# Redesigning a minibinder against a putative Streptomycetaceae reductase

The target was a putative reductase from Streptomycetaceae, or possibly one domain of it: MVINCAGATRGGARELTRHNTVAVATVCESLRRSGCGARLVQIGCSSEYGPSQPGSSTAEDAVPRPGGPYGVSKLAATELVLGSGLDAVVLRVFSPVGPGTPAGSPLGRLAEAMRRAMQSGDSELKLSGLGVQRDFVDVRDVARAVHAASLSAAQGVVNIGTGRAVRLREAASVLARVAGFGGTLHEVDAPPGRNPLHPAAHIPAPAHAPGHATVPAPHAPGHAPGPGEHGGATAYPYPDGCGSWQQADVRTARDRLGWRSRIPLEESLADIWMEAACRI

The starting minibinder: MDLKEYMERIDALLDEQDELFEMLREAKDDPELREALEEQIDEVFDEIVELEYSFVDDFIERLAKRGA

In silico complex, binder last:
């Protein structure tokens, strides 16, 4: 049994992008040369899918179209695993939350901003970039999925998420209630490219690929509207490319792993708040 | 390509992209420059895609040959 969480615990999106493909290639080669027959559970990422249409869920057979270098590196890692001939499963984890959420992630930064506002006695907290919707899944539920996958015969890609898209502003409101913040959450416009919306710095080590869906060849880049058409382009130097909406189709996880999420988002946010409140 | 060559090339492309994004942030009031920088960012992204795809294909091909 090998569970590859490489790239999940340290460095920013830039560092993870640099190492993801090579780290997974090394693991695959080592397992092939050993001949031990170990099952590989690789952790993928919903950024491999890229942007999706608002209101729709993404199934594992969707053609992956990553919109940034991090998503490309994760997709490359998934292709390596699925092309390796190993007994393997790839868990595409959507937006992980809960204990250990990095302070630099969107929800970690939000919790820290809220802590500071409460300490200063501010009646208003100015926030930006809260219009995106993500499928937030608790890292403890992800850990149960890894365990279930390791004991299953499932092959290929399995999405790990709640199946529900939640607007980041609703998550901010829940966090305010949990923290006891009595002020007003005031949304302001952000300059394009300045407000990071995805916790690229500390994503549990996810990985990858469907057997026929690959990174498009250079001759077929995703047809993106011009740069100004979406106003809210990524806030990171390395955009995660996830767009305004990500929502997991979780039927494969239910049917193949007997798995579903159990921890409600409010509990995950309470844990994030407790960690921020105990800092300093 | 080997792992060393891949690492050198991905580092160079990511560094170039970092520089282009920094220039883009500094070009707030120049729409023509912003458009040119965004085009260059897209070109570097396409090179990153080509590099990753080429590495994957080479790796899988080598595994198939050695598995025989």
């Amino acid at each position: 049994m090998v569970i590859n969480c490489a790239g999940a615990t340290r460095g920013g999106a830039r560092e993870l992008t640099r190492h993801n493909t090579v780290a997974v290639a090394t693991v695959c080669e080592s397992l092939r040369r050993s001949g031990c027959g170990a099952r590989l559970v690789q952790i993928g990422c919903s950024s491999e899918y890229g942007p999706s249409q608002p209101g729709s869920s993404t199934a594992e057979d969707a053609v992956p179209r990553p919109g940034g270098p991090y998503g490309v590196s994760k997709l490359a890692a998934t292709e390596l695993v699925l092309g390796s001939g190993l007994d393997a499963v790839v868990l595409r984890v959507f937006s992980p939350v809960g204990p250990g959420t990095p302070a630099g992630s969107p929800l970690g930064r939000l919790a820290e901003a809220m802590r500071r506002a409460m300490q200063s006695g501010d009646s208003e907290l100015k926030l930006s970039g809260l219009g995106v919707q993500r499928d937030f899944v608790d890292v403890r539920d992800v850990a149960r999925a890894v365990h279930a996958a390791s004991l299953s015969a499932a092959q290929g890609v399995v999405n790990i998420g709640t199946g529900r898209a939640v607007r980041l502003r609703e998550a901010a409101s829940v966090l305010a209630r949990v923290a006891g913040f009595g002020g007003t959450l005031h949304e302001v416009d952000a300059p394009p490219g300045r407000n990071p919306l995805h916790p690229a710095a500390h994503i549990p080590a996810p990985a990858h690929a469907p057997g026929h869906a690959t990174v498009p060849a250079p001759h077929a880049p995703g047809h993106a509207p011009g740069p100004g058409e979406h106003g809210g382009a990524t806030a990171y130097p390395y955009p995660d490319g996830c767009g305004s909406w990500q929502q997991a189709d979780v039927r494969t996880a239910r049917d193949r792993l007997g798995w579903r999420s159990r921890i409600p988002l409010e509990e995950s946010l309470a844990d994030i708040w407790m960690e921020a409140a105990c800092r300093i | 390509m080997d792992l060393k060559e891949y690492m050198e090339r991905i580092d160079a492309l990511l560094d170039e992209q970092d520089e282009l994004f920094e220039m883009l942030r500094e070009a707030k009031d120049d729409p023509e420059l912003r458009e040119a920088l965004e085009e260059q960012i897209d070109e570097v992204f396409d090179e990153i895609v080509e590099l990753e795809y080429s590495f994957v294909d080479d790796f899988i091909e080598r595994l198939a040959k050695r598995g025989a």

All structures and effects on binding here were predicted by computer, not measured.

1. The replacements D46E and F59Y, both in the binder's second helix, gave a predicted loss. F59 had rested against target A25, C28, E29 and L80, but the tyrosine kept only L80, perhaps because its hydroxyl suited that largely nonpolar spot poorly. E46 grazed target A201, H202 and I203, where D46 had lacked a steady partner. The starting design remained the incumbent.

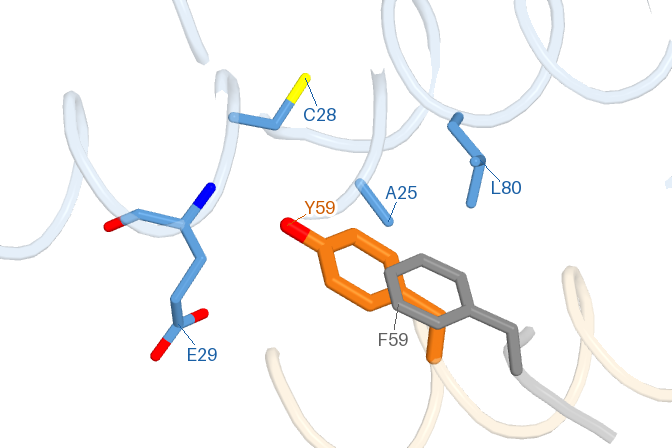
F59Y near target A25, C28, E29 and L80, with the old side chain gray, the new one orange and target residues blue. Only one of the repeated predictions is pictured each time, with dashes for its possible hydrogen bonds; a bond that most other predictions lack is treated as absent in the text.

2. Combining M7W in the first helix with E52G in the second was expected to reduce affinity sharply, and the mutant could not be placed reliably. M7 had lain against target R18 and V22, while E52 had hydrogen-bonded to target T21 and contacted V72 and A76. Tryptophan may have been too bulky, and glycine both removes a side chain and tends to destabilize helices.

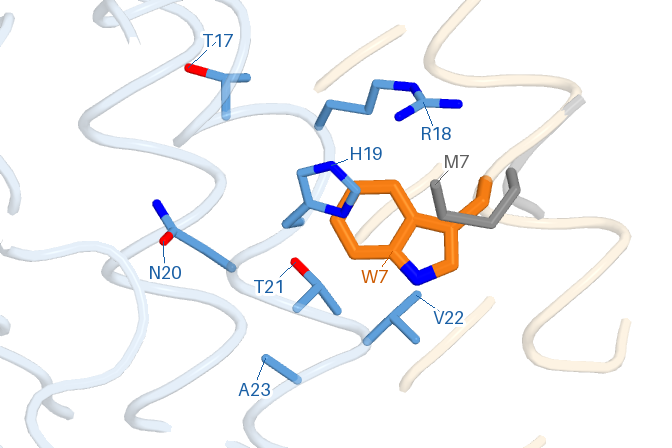
M7W, overlaid on the earlier design's pose, near target R18, T21 and V22.

3. E52L with V56A, a helical turn apart, produced a large predicted loss. No dependable complex emerged. Leucine could not make E52's hydrogen bond to target T21, and alanine offered less surface than V56 had laid against target A76 and L80. Either replacement could have been responsible.

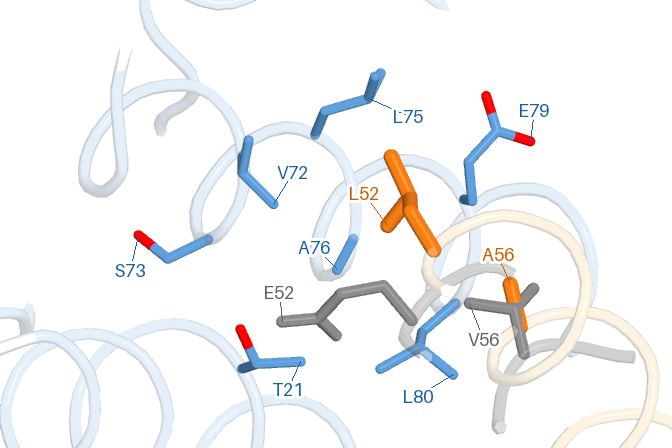
E52L and V56A beside target T21, V72, A76 and L80.

4. The mutant with Q17R and S54A was predicted to bind much more weakly. It adopted a different pose, in which neither new residue had a steady partner. In the incumbent, Q17 on the first helix had only brushed target P69 and S54 on the second had made no lasting contact, so the contacts did not explain the drop.

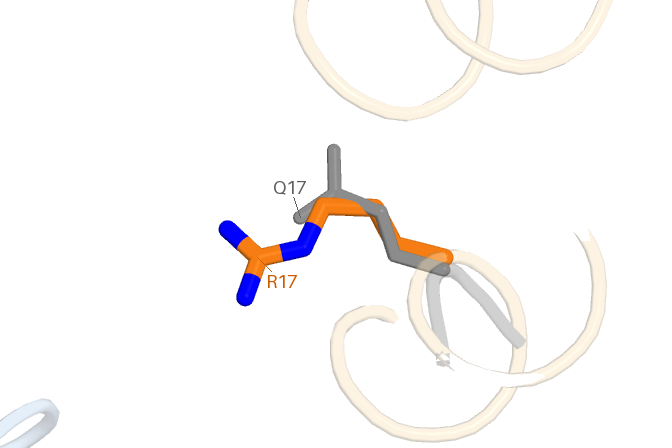
Q17R, with the old binder overlaid on the new pose and no target residue near enough to draw.

5. R25D and V49A together brought a large predicted loss. The binder sat differently, with neither residue steadily engaged. R25 had only grazed target R194, whereas V49, on the second helix, had pressed against target V72. Trimming that hydrophobic contact may have mattered, though the charge reversal could also have contributed.

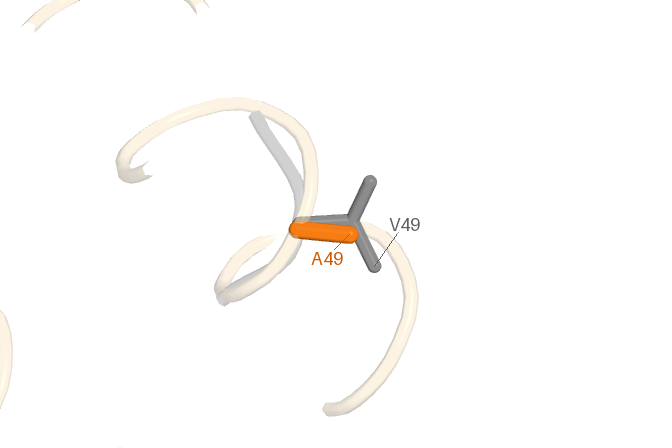
V49A, with the old binder overlaid on the new pose and no target residue within drawing range.

6. Y6F paired with I60L gave a predicted gain. On the first helix, F6 kept the tyrosine's contacts with target T21 and V22. Near the end of the second, L60 retained target G83 and added L80, suggesting that leucine's shape reached this nonpolar patch better. The binder moved somewhat, and its L63 met target R32. This mutant became the incumbent, carrying both replacements forward.

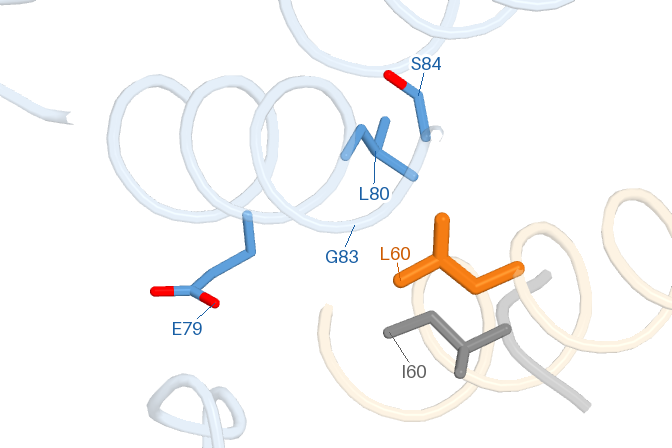
I60L beside target E79, L80, G83 and S84.

7. With L14E and F45Y, the binder was predicted to bind far more weakly. L14 had contacted target R14, T17 and P69, while the glutamate met G12 and hydrogen-bonded to the backbone of target R14. F45 had covered target G67, G68, P69 and V72, also reaching P199 and H219, but the tyrosine held no steady contact. The salt bridge from binder D18 to target R14 vanished too. Added polarity probably displaced the binder from these surfaces.

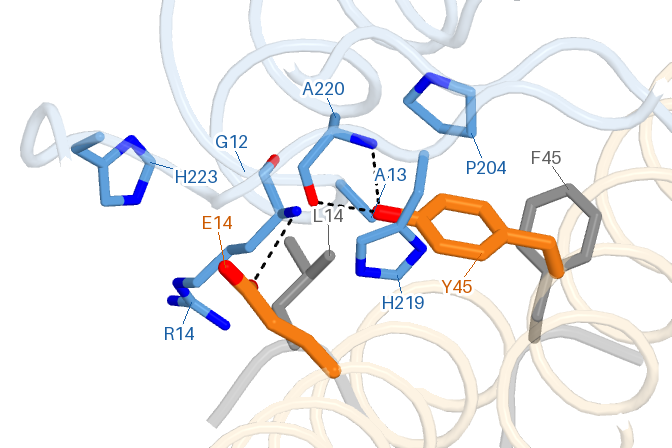
F45Y and L14E, with target G12, A13, R14, H219 and H223.

8. R25W plus E52M was expected to reduce affinity. W25 exchanged the arginine's hydrogen bond to target H223 for contacts with target P191, P225 and H230. M52 stayed against target V72 and S73 but gave up A76 and the hydrogen bond to T21, while binder F6 also slipped off T21. The new tryptophan contacts apparently did not compensate.

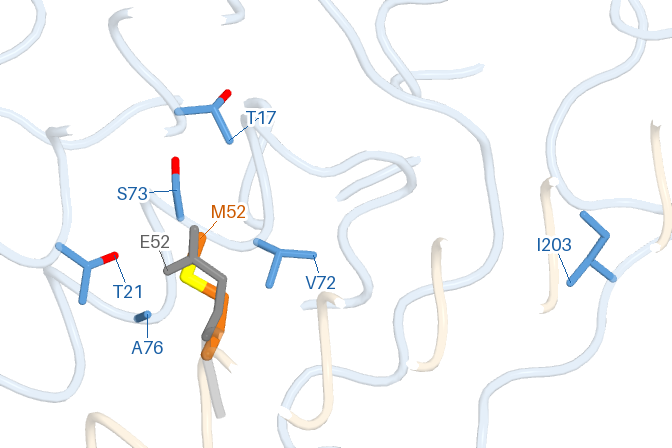
E52M among target T17, T21, V72, S73 and A76.

9. A predicted loss followed from F21Y and L63K. The first-helix ring went from skimming target G222 to resting on A224. Near the binder's C-terminus, K63 kept the leucine's contacts with target R32 and S84 but put a positive charge beside that arginine, making repulsion a plausible cause.

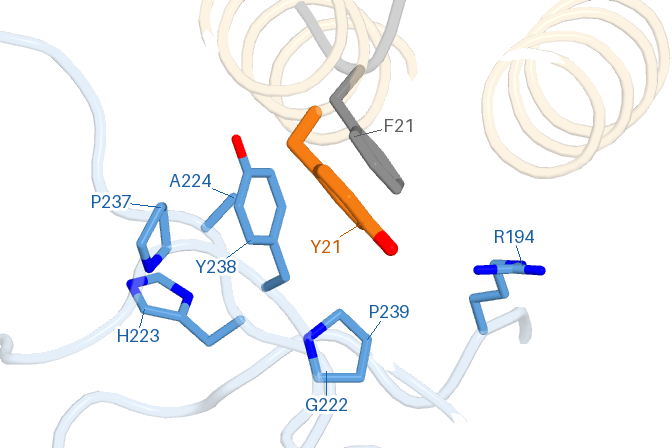
F21Y near target G222, H223 and A224.

10. The I10Y and E52K mutant showed a large predicted loss. Its position on the target was uncertain. I10 had leaned on target R18, where a tyrosine might have been crowded, and lysine reversed the charge of a residue fitted among target T21, V72, S73 and A76. The two effects could not be separated.

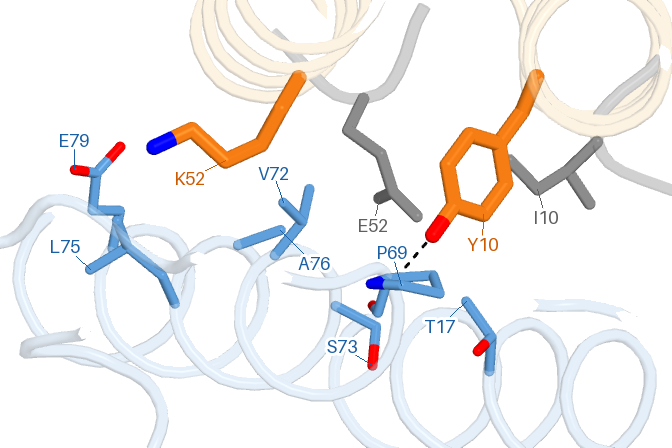
E52K and I10Y, with target T17, P69, V72, S73 and A76.

11. F45R with L60K was expected to reduce affinity greatly, and yielded no trustworthy binding arrangement. Both put positive charges where the second helix had made hydrophobic contacts: F45 over the target's G67–P69 stretch and V72, and L60 against target L80 and G83. Arginine seemed a poor substitute for a flat ring on that glycine-rich surface.

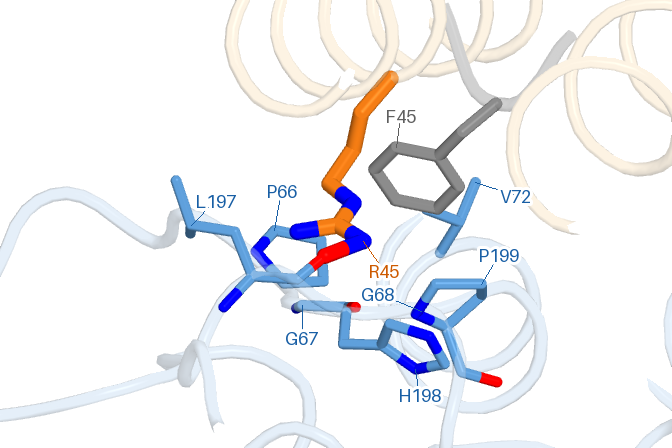
F45R near target P66, G67, G68 and V72.

12. Introducing L14F while reverting L60I gave a predicted loss. F14 added target R18 to the leucine's contacts, and binder D11 and Q17 gained hydrogen bonds. However, I60 lost target L80, and the second helix also gave up contacts with target G67, P69 and S73. The shifted binder seemed to have improved one helix's fit at the other's expense.

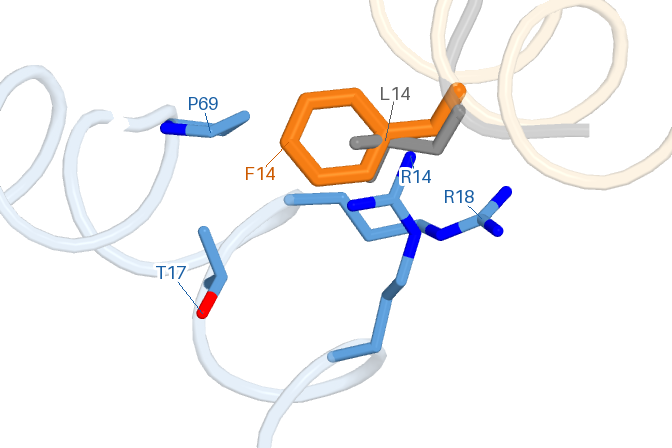
L14F against target R14, T17, R18 and P69.

13. The mutant with Q17Y and Y53M was predicted to bind more tightly. Y17 settled against target P69, which the glutamine had only brushed, and aromatic rings often pair well with proline. On the second helix, Y53 had lacked a steady partner, but the flexible methionine reached target L75 and A76. Either or both could have helped, and this mutant became the incumbent.

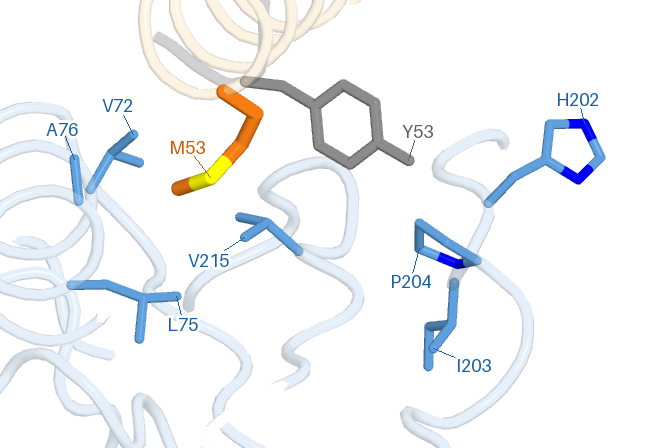
Y53M near target V72, L75 and A76.

14. E52G with L60M led to a large predicted loss and no reliable complex. Methionine was a fairly conservative substitute for the leucine against target L80 and G83. Glycine, which removed the side chain contacting target T21, V72, S73 and A76, was the likelier culprit, as it had also accompanied the large loss in mutant 2.

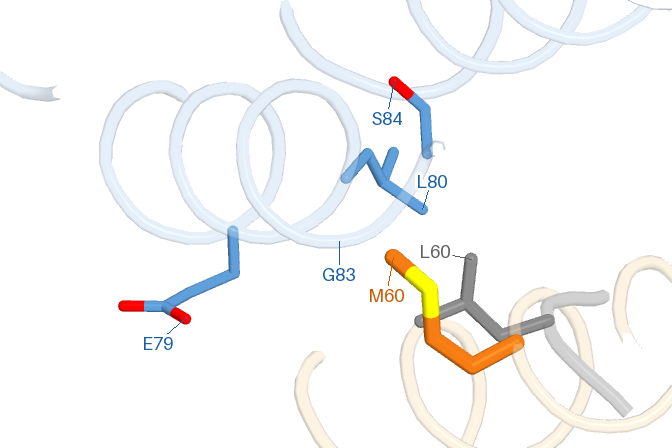
L60M beside target E79, L80, G83 and S84.

15. E38Q and E52S left predicted affinity about unchanged. Q38 grazed target H198, where E38 had made no steady contact. S52 lost the hydrogen bond to target T21 and only skimmed V72 and A76. That bond was therefore dispensable here, and perhaps a small polar residue avoided the problems of glycine or of larger nonpolar and positive side chains. The incumbent stayed.

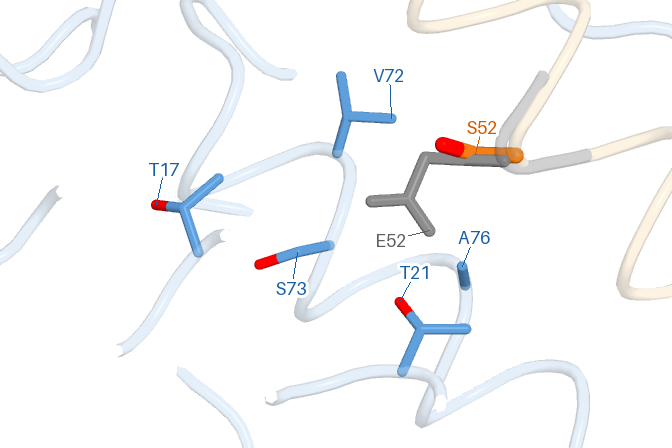
E52S among target T17, T21, V72, S73 and A76.

16. Combining L3M with L60K made no clear difference to predicted binding. Near the binder's N-terminus, M3 kept target V22 and added A25. K60 traded target L80 and G83 for a salt bridge with E79, while binder M53 lost target L75. Gains and losses may have balanced, and the incumbent was kept. Lysine's acceptability here pointed toward F45R as the main problem in mutant 11.

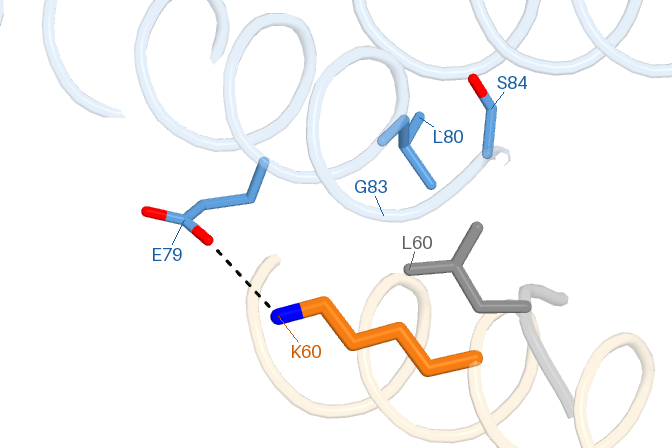
L60K beside target E79, L80, G83 and S84.

17. E38Q with F45D was predicted to bind more weakly. Position 38 had no steady partner before or after. D45 only brushed target G67, G68 and P69 and lost V72, probably because a short, charged side chain could not cover the surface as phenylalanine had. E38Q had also appeared in the neutral mutant 15, which made F45D the likelier cause.

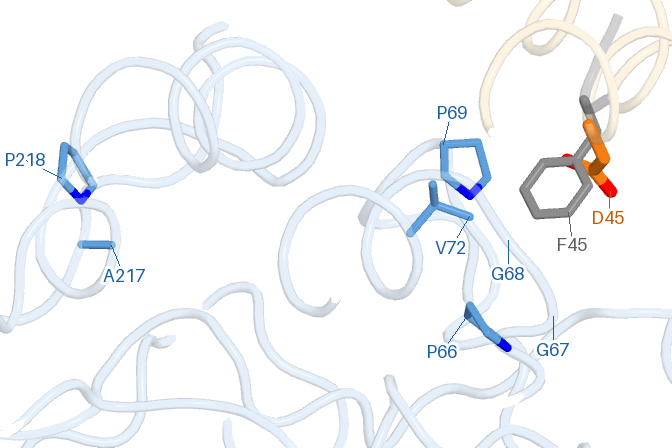
F45D near target G67, G68, P69 and V72.

The best design was mutant 13, carrying Y6F, Q17Y, Y53M and I60L, with a confidently modelled interface and a predicted gain over the start: MDLKEFMERIDALLDEYDELFEMLREAKDDPELREALEEQIDEVFDEIVELEMSFVDDFLERLAKRGA

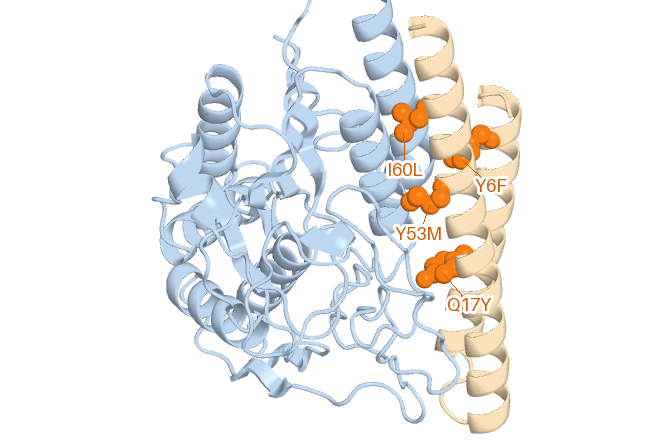
The whole final complex, with the target pale blue, the binder pale orange and side chains that differ from the start as orange spheres.

The predictions favored a mostly hydrophobic binder face with an acidic edge, although paired replacements left individual contributions uncertain. On the first helix, L3, F6 and M7 covered the target around V22, L14 and Y17 met target P69, and D11, D15 and D18 formed salt bridges with target R14. On the second, the preferred side chains were phenylalanine at 45 over target G67–P69 and V72, valines at 49 and 56, methionine at 53 against target L75 and A76, and F59 and L60 against target L80. Position 52 suited glutamate or, in one pairing, serine, and position 60 also tolerated a lysine that reached target E79.

Replacements to avoid, judging by the predicted losses they accompanied, were tyrosine or charged residues at 45; glycine, leucine, methionine or lysine at 52; and alanine at 49 or 56. The same caution applied to larger rings at 7 and 10, glutamate or phenylalanine at 14, tyrosine at 59, and a positive charge at 63 beside target R32.